# Side-chain changes in a minibinder designed against complexin-2

The target was a protein from Bacillota listed as complexin-2, possibly a single domain of it.

Target sequence: MNKNVQIPTELFYNLLKYFYTEEPTEELYKEIKISLKNKLDQMVKHDLYTQFKTANSIQEREEARQKYLNKIGINDNFRW

The site was mostly helical. It included an aromatic-rich stretch from target F12 to Y20, a run of mixed polar and hydrophobic residues from E26 to D47, and loops near the N terminus and at T21 to P24. The binder was a 78-residue protein with two strands and two helices.

Starting binder: NEYEEVDLNIVLVKSDGKKIDIHLEGPVPKGEANEFLIAFIQLAIKSIEEKGGDPERLEQAIELIELLFEIIKLAASQ

Modelled complex:
């Protein structure tokens, strides 16, 4: 079974640039890290939302809702 | 068993110039880096070694690959 994951072309080129450049800049590293974290966060939020929308039981629905709210709350409230 | 083994072959396919498709073929053994992650780690190590590498750069490269691996694992679990 084949599955696709999509990443922006710019992110892929930056990954290639990072690994092939003799002295990659700190800014390139940070840009890639932020882009990857953003992509992962979007995928996690989408997966949790889908679990909520397709839950087979009230308990499964509530668990998905709590995971989603915790993810958003942790990201929004984390300062240190 | 404590974990299931999954074998995935990762094939990168460029699409439309705006997004890159990463094809996931078959399961990847649990607890093993997939071929894509291994290839990027090997590339990073080789590049750093050839250029008189900095261990902190190696750690940064591994961190980036691990983030990409988590994205791939989540996509495969859908």
């Amino acid at each position: 079974m084949n599955k696709n994951v999509q990443i922006p072309t710019e992110l892929f080129y930056n990954l290639l640039k990072y690994f092939y450049t003799e002295e990659p800049t700190e800014e390139l590293y940070k840009e890639i890290k932020i882009s990857l974290k953003n992509k992962l966060d979007q995928m996690v939020k989408h997966d949790l939302y889908t679990q909520f929308k397709t839950a087979n039981s009230i308990q499964e629905r509530e668990e998905a809702r709590q995971k989603y709210l915790n993810k958003i709350g942790i990201n929004d409230n984390f300062r240190w | 068993n404590e974990y299931e083994e999954v074998d995935l072959n990762i094939v990168l396919v460029k699409s439309d110039g705006k997004k890159i498709d990463i094809h996931l073929e078959g399961p990847v053994p649990k607890g093993e880096a997939n071929e894509f992650l291994i290839a990027f780690i090997q590339l990073a190590i080789k590049s750093i070694e050839e250029k008189g590498g900095d261990p902190e750069r190696l750690e940064q490269a591994i961190e980036l690959i691990e983030l990409l691996f988590e994205i791939i694992k989540l996509a495969a679990s859908q």

All structures and binding calls here came from prediction, and none was measured. In each round a script changed the best design so far, called the incumbent, and the variant was compared with it. The starting design, which could not be placed on the target with confidence, was the first incumbent. Target residues are labelled as such, and all others are the binder's.

## The binder's strands and helices

Round 1 combined G26A in strand 2 with E63Q and E70K in helix 2, none of which had contacts that could be assigned. The predicted binding outcome, relative to the incumbent, was a loss. Helix 2 became less acidic, but the variant also lacked a reliable placement, so contacts offered no explanation.

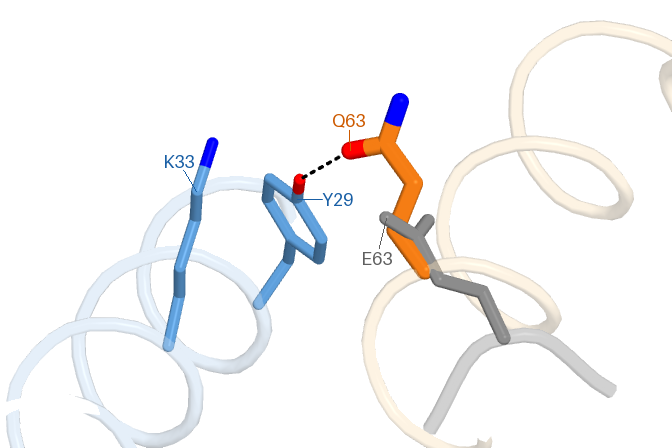
E63Q near target Y29 and K33, with the old side chain gray, the new one orange and target residues blue, as in all close-ups. In every panel, a dashed line is a polar contact in that particular model; a bond that most other predictions lack is treated as absent in the text.

Round 2 made K19R in strand 2 and I71L and A76V in helix 2, again with no known partners. Introducing them lowered the predicted affinity. The changes were chemically mild and the binder's position remained uncertain, leaving the cause unknown.

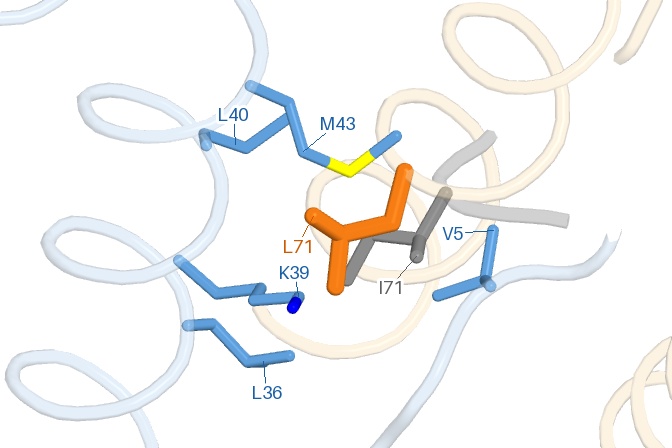
I71L with target V5, L36, K39, L40 and M43.

Round 3 placed A33T, L43R and S47K in helix 1 of the still unplaced binder. The variant showed improved predicted binding and became the incumbent. A defined complex appeared, with T33 against target N4, R43 lying on and hydrogen-bonding to target Y20, and K47 against target F19 and Y20. Arginine and lysine can rest their long stems on aromatic rings while keeping their charges exposed, which may have helped, although no change was tested alone.

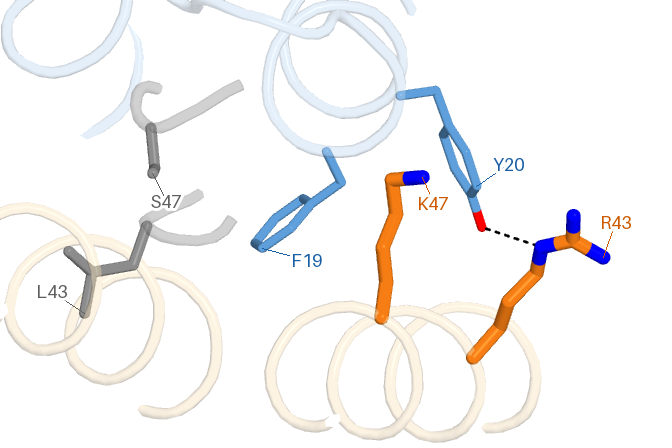
S47K and L43R beside target F19 and Y20, with the old binder laid onto the new pose.

Round 4 made D7F and K14L, at strand 1 positions without persistent target contact, and L74I in helix 2, where leucine lay against target M43 and V44. Predicted affinity appeared about the same, and the incumbent was kept. The new strand residues stayed clear of the target, while I74 met target L40 and M43. Target Y20 traded its hydrogen bond with R43 for one with the backbone of F40, plausibly an even exchange.

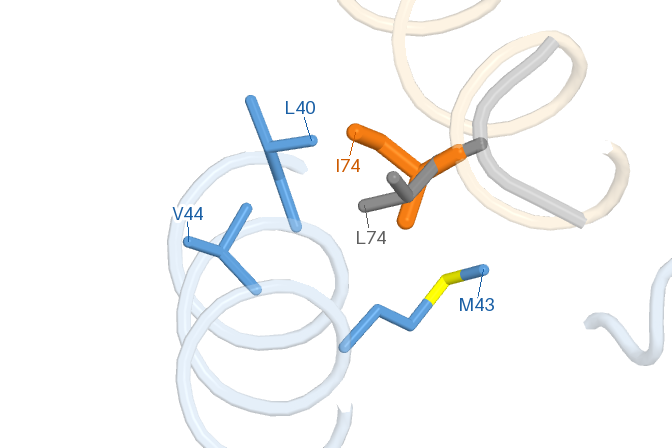
L74I with target L40, M43 and V44.

## The target's aromatic stretch and helical face

Round 5 made E2D, F40L and L68M. Loop residue E2 had grazed target M1, F40 in helix 1 had covered target L15, L16, F19 and Y20, and L68 in helix 2 had met target L36. Against the incumbent, the computed binding outcome was a loss. The variant could no longer be placed reliably. Two hydrophobic contact residues had changed together, so neither could be singled out.

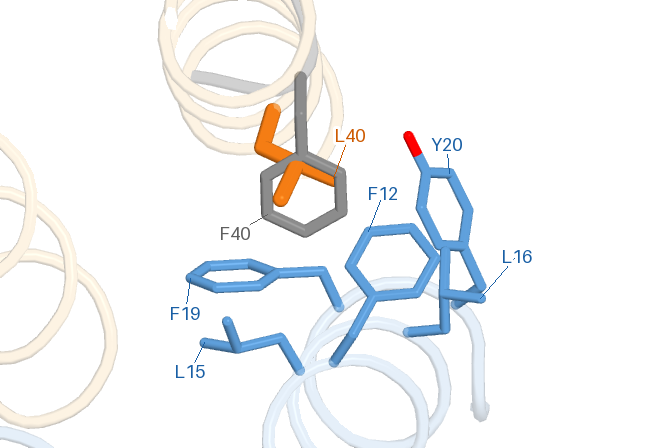
F40L with target F12, L15, L16, F19 and Y20, the variant laid onto the earlier design's pose.

Round 6 altered helix 2 with Q60I, L68I and A75S. Q60 had hydrogen-bonded to target E26 and rested on target Y29, L68 had touched target L36, and A75 had brushed target K3, V5 and M43. These changes sharply lowered the predicted affinity, and no trustworthy complex remained. Isoleucine cannot make glutamine's side-chain hydrogen bond, and its branching near the backbone may also have fitted poorly at position 68.

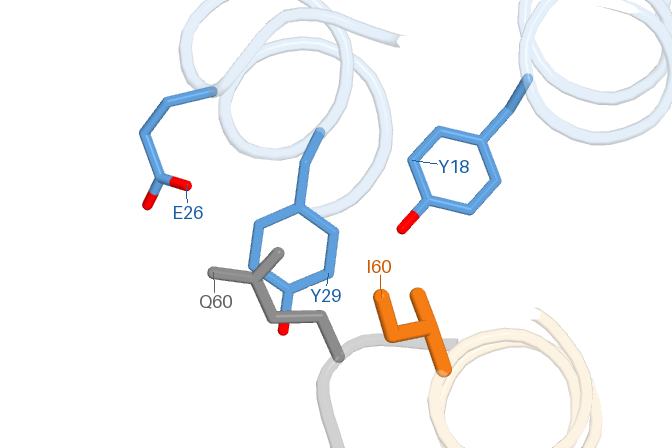
Q60I with target Y18, E26 and Y29.

Round 7 made I48Y in helix 1, at a light contact with target F19, and L64A and L67Y in helix 2. L64 had nestled among target Y18, Y29, I32, K33 and L36, and L67 against target L36 and K37. The variant showed greatly reduced predicted binding and had no dependable placement. Alanine probably left a cavity at position 64, while the tyrosines may have crowded their surroundings.

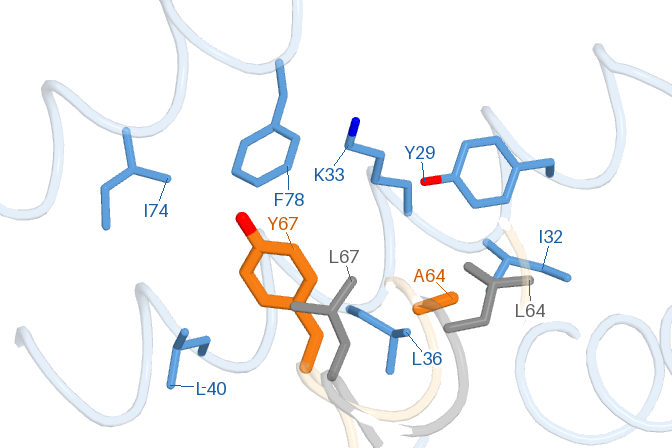
L67Y and L64A with target Y29, I32, K33, L36, L40 and F78.

Round 8 combined F40L, on the target's aromatic stretch, with R57Q and E63Y in helix 2. R57 had skimmed target Y18 and P24, whereas E63 had hydrogen-bonded to target Y29 and formed a salt bridge with target K33. The variant's modelled affinity was lower than the incumbent's, and its position became uncertain. Tyrosine cannot form that salt bridge, one possible cause among the three changes.

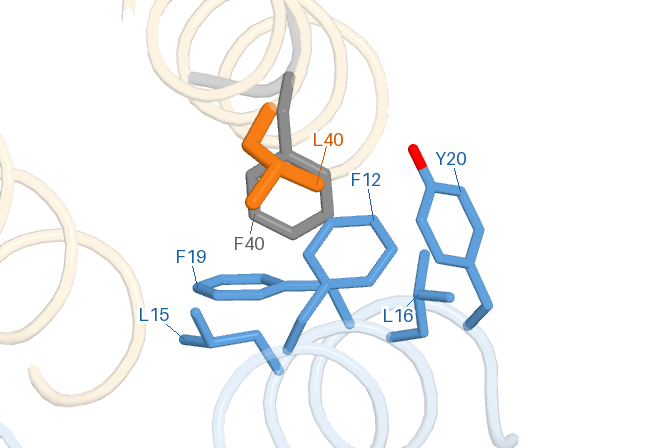
F40L, laid onto the earlier design's pose, with target F12, L15, L16, F19 and Y20.

Round 9 made E2W and K30R, at loop positions that only brushed the target's N terminus, and F40N on the same aromatic stretch. The predicted outcome for binding was a loss, with no reliable complex. A small polar amide was probably a poor partner for the target's leucines and aromatic rings, though the loop changes could have contributed.

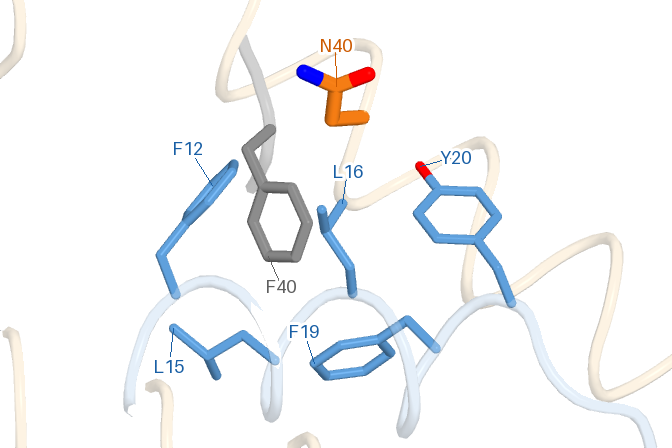
F40N with target F12, L15, L16, F19 and Y20, shown on the earlier design's pose.

Round 10 made E32P and F40L in helix 1 and A61I in helix 2. The E32 backbone had hydrogen-bonded to target N4, F40 had spanned the aromatic stretch, and A61 had just reached target Y18 and F19. Introducing the set raised the predicted affinity, and it was carried forward.

I61 now sat against target Y18, L40 kept target L15 and F19, and P32 only grazed target N4. T33 gained a hydrogen bond to the target V5 backbone and the N34 backbone gained one to target N4, while R43 lost its bond to target Y20. Fuller packing at position 61 and a reseated start of helix 1 may have helped. Since F40L had also appeared in two losing variants, its companions seemed to matter.

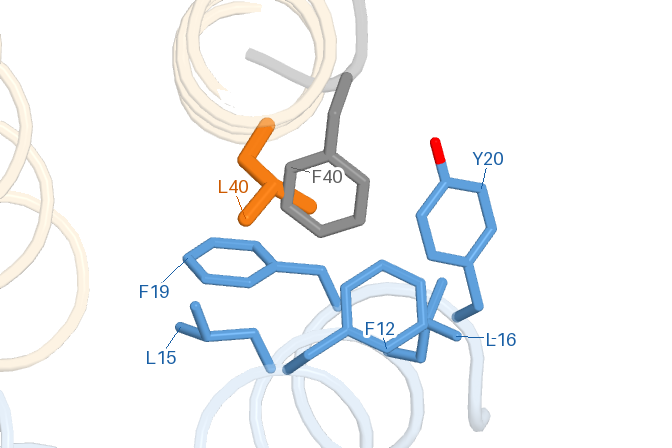
F40L with target F12, L15, L16, F19 and Y20.

## Helix 2 and the target's N-terminal loop

Round 11 made P32Y, L64M and L74I. P32 had lightly touched target N4, L64 had lain among target Y18, F19, Y29, I32 and K33, and L74 had met target M43 and V44. The variant showed much weaker predicted binding and could not be positioned with confidence. L74I had been tolerated in round 4, which cast more suspicion on the other two changes without separating them.

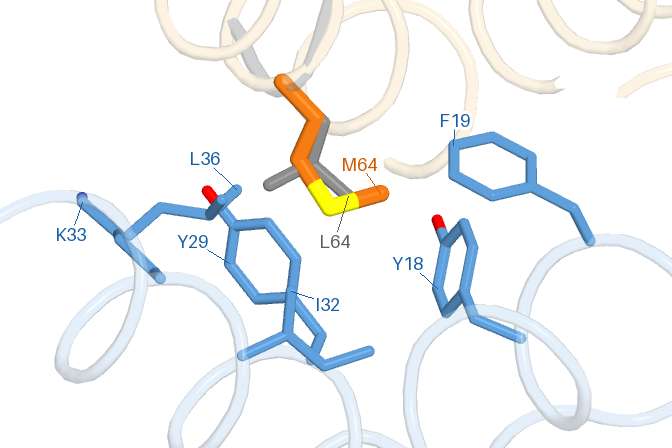
L64M with target Y18, F19, Y29, I32, K33 and L36.

Round 12 made K30Q, in a loop now clear of the target, and L68Y and I71M in helix 2. L68 had contacted target F19 and L36, and I71 had contacted target V5, L36, K39, L40 and M43. Expected affinity was far lower than the incumbent's, and the defined complex disappeared. Methionine and isoleucine at position 68 had also accompanied this result, suggesting a space that suited leucine's particular shape.

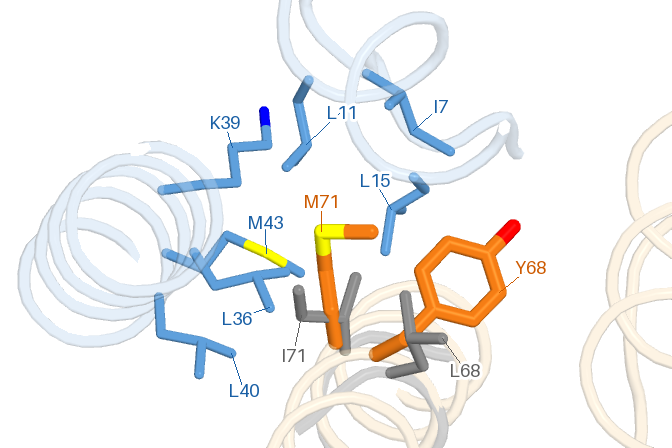
I71M and L68Y with target I7, L11, L15, L36, K39, L40 and M43.

Round 13 changed helix 1 with L37V and K47H. L37 had rested on target V5, and K47 had hydrogen-bonded to the target F19 backbone. The computed binding outcome was a large loss. Neither replacement held a lasting contact, probably because both had shorter reach. R57 also lost a hydrogen bond to the target P24 backbone, and new packing by L68 and A75 apparently did not compensate.

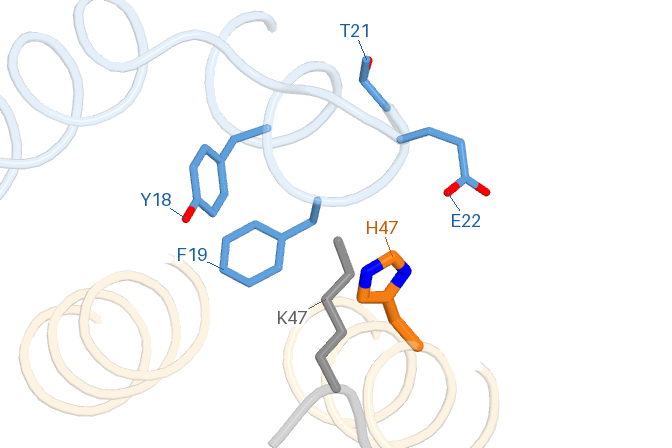
K47H with target Y18, F19, T21 and E22.

Round 14 paired N1M, at the binder's free N terminus, with I71Y in the hydrophobic patch around target L40 and M43. The pair greatly lowered the predicted affinity. M1 reached target K3 and N4, and Y71 hydrogen-bonded to the target Q6 backbone but left target L36. Meanwhile P29, T33 and N34 lost interactions with target K3 or N4. Either new side chain could have displaced that loop, apparently costing more than it added.

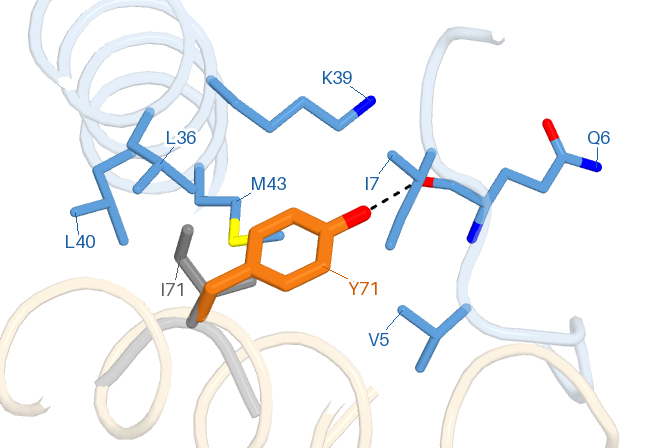
I71Y with target V5, Q6, I7, L36, K39, L40 and M43.

Round 15 made N1Q at the free terminus, P32H at the light contact with target N4, and E63D at the link to target Y29 and K33. The variant showed reduced predicted binding. Q1 hydrogen-bonded to the target K3 backbone, and H32 still only grazed target N4. The shorter D63 kept its hydrogen bond and salt bridge but no longer lay along target K33, and R43 left target F19. These shifts did not clearly explain the decline.

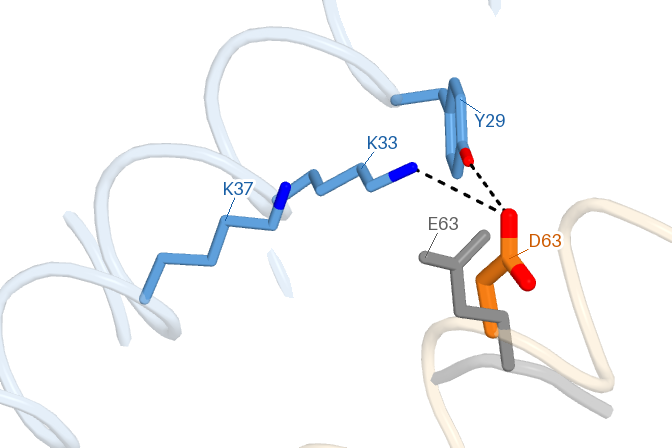
E63D with target Y29, K33 and K37.

## The binder's scaffold and its helical contacts

Round 16 made I10V in strand 1, away from the target, and A44G in helix 1, where alanine had touched target F19. The variant's modelled affinity was higher, and it became the incumbent. G44 only skimmed that ring, R57 switched a hydrogen bond from the backbone of target P24 to that of target E22, and E63 and I71 lost some packing. Smaller side chains may have let the binder settle differently, but the contacts did not account for the gain.

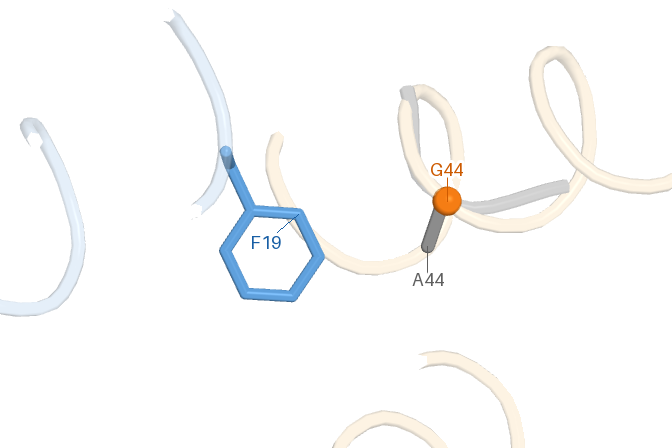
A44G beside target F19.

Round 17 made F36L, L40I and I71T. F36 in helix 1 had covered target F12, L15 and L16, L40 had met target L15 and F19, and I71 had touched target V5, K39, L40 and M43. The predicted binding outcome was a loss. L36 kept only target F12, T71 kept only target M43, and I40 shifted to target L16 and F19. T33 also lost its hold on target V5 and I7. Thinner hydrophobic coverage was the likely cause.

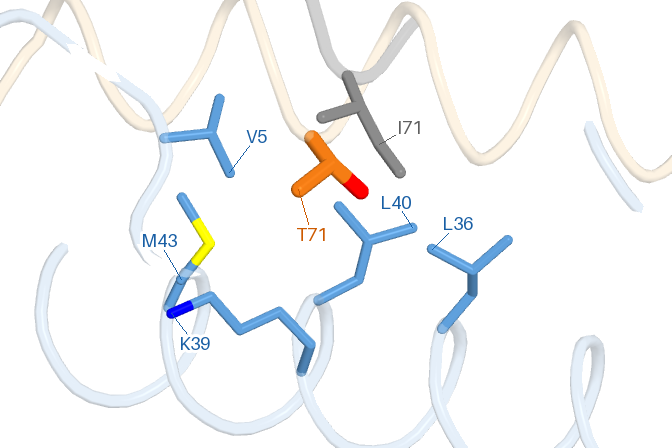
I71T with target V5, L36, K39, L40 and M43.

Round 18 made L12V and L24F, at strand positions with no persistent target contact, and L74I against target M43 and V44. Introducing them raised the predicted affinity, and the variant replaced the incumbent. I74 kept the same partners, I65 gained target F19, and I71 left target K39. V12 and F24 remained off the interface, so any benefit from them was presumably indirect, through the binder's own packing.

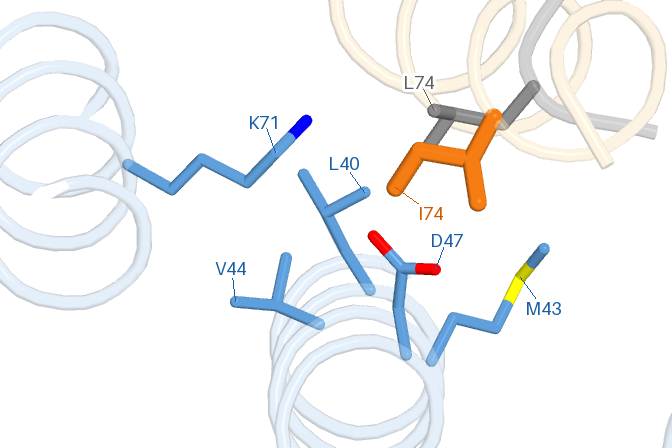
L74I with target L40, M43, V44 and D47.

Round 19 made R57P, I61V and L64M in helix 2, all at contacts with target Y18. R57 had hydrogen-bonded to that tyrosine's side chain and backbone and to the target E22 backbone, and L64 had also met target F19, Y29, I32 and K33. The variant showed reduced predicted binding. V61 kept target Y18 and M64 lost only target K33, but P57 made no lasting contact and Q60 lost a hydrogen bond to target Y18. Dismantling this polar network probably did the most harm.

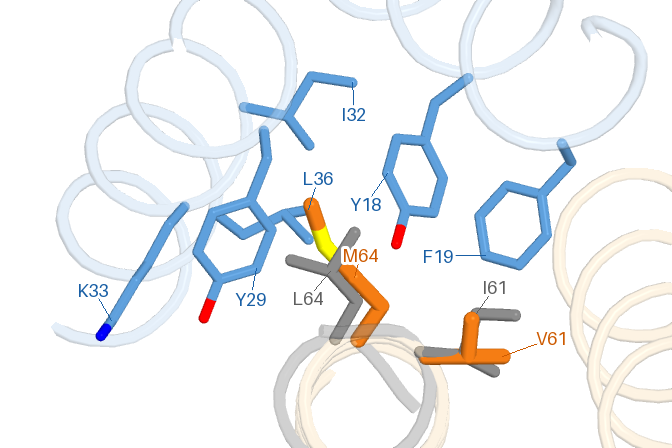
L64M and I61V with target Y18, F19, Y29, I32, K33 and L36.

## The interface as a whole

The round 18 variant was the best overall, with a confidently modelled interface and far better predicted binding than the start. It carried I10V, L12V, L24F, E32P, A33T, F40L, L43R, A44G, S47K, A61I and L74I.

Final binder: NEYEEVDLNVVVVKSDGKKIDIHFEGPVPKGPTNEFLIALIQRGIKKIEEKGGDPERLEQIIELIELLFEIIKIAASQ

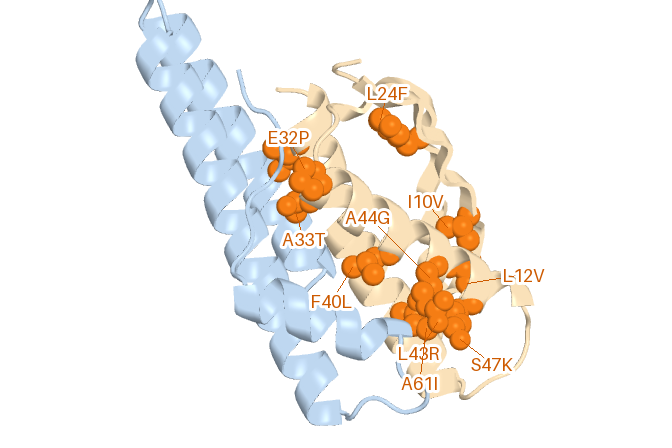
The final complex, with the target pale blue, the binder pale orange and side chains that differ from the start shown as orange spheres.

The predictions favored a well-fitted hydrophobic face across both binder helices. In helix 1, aromatic F36 and aliphatic L40 covered the target from F12 to F19, and L37 reached target V5. In helix 2, I61 and I65 met target Y18 and F19, leucines 64, 67 and 68 lined the target surface around Y29 to K37, and I71 and I74 covered target L40 to V44.

Around that face, the predictions favored polar side chains with the reach to meet their partners. T33 and N34 hydrogen-bonded to the target's K3 to V5 loop, and R43 lay on target F19 and Y20. R57 and Q60 engaged target Y18, E22 and E26, while acidic E63 paired with target Y29 and K33.

They disfavored variants that put tyrosine at 67, 68 or 71, shrank 36, 37 or 64, made 40 or 71 polar, or removed the hydrogen-bonding groups at 57 and 60. Extra contacts did not appear worth disturbing the target's N-terminal loop. Because changes always came in groups, these preferences remained inferences about individual positions.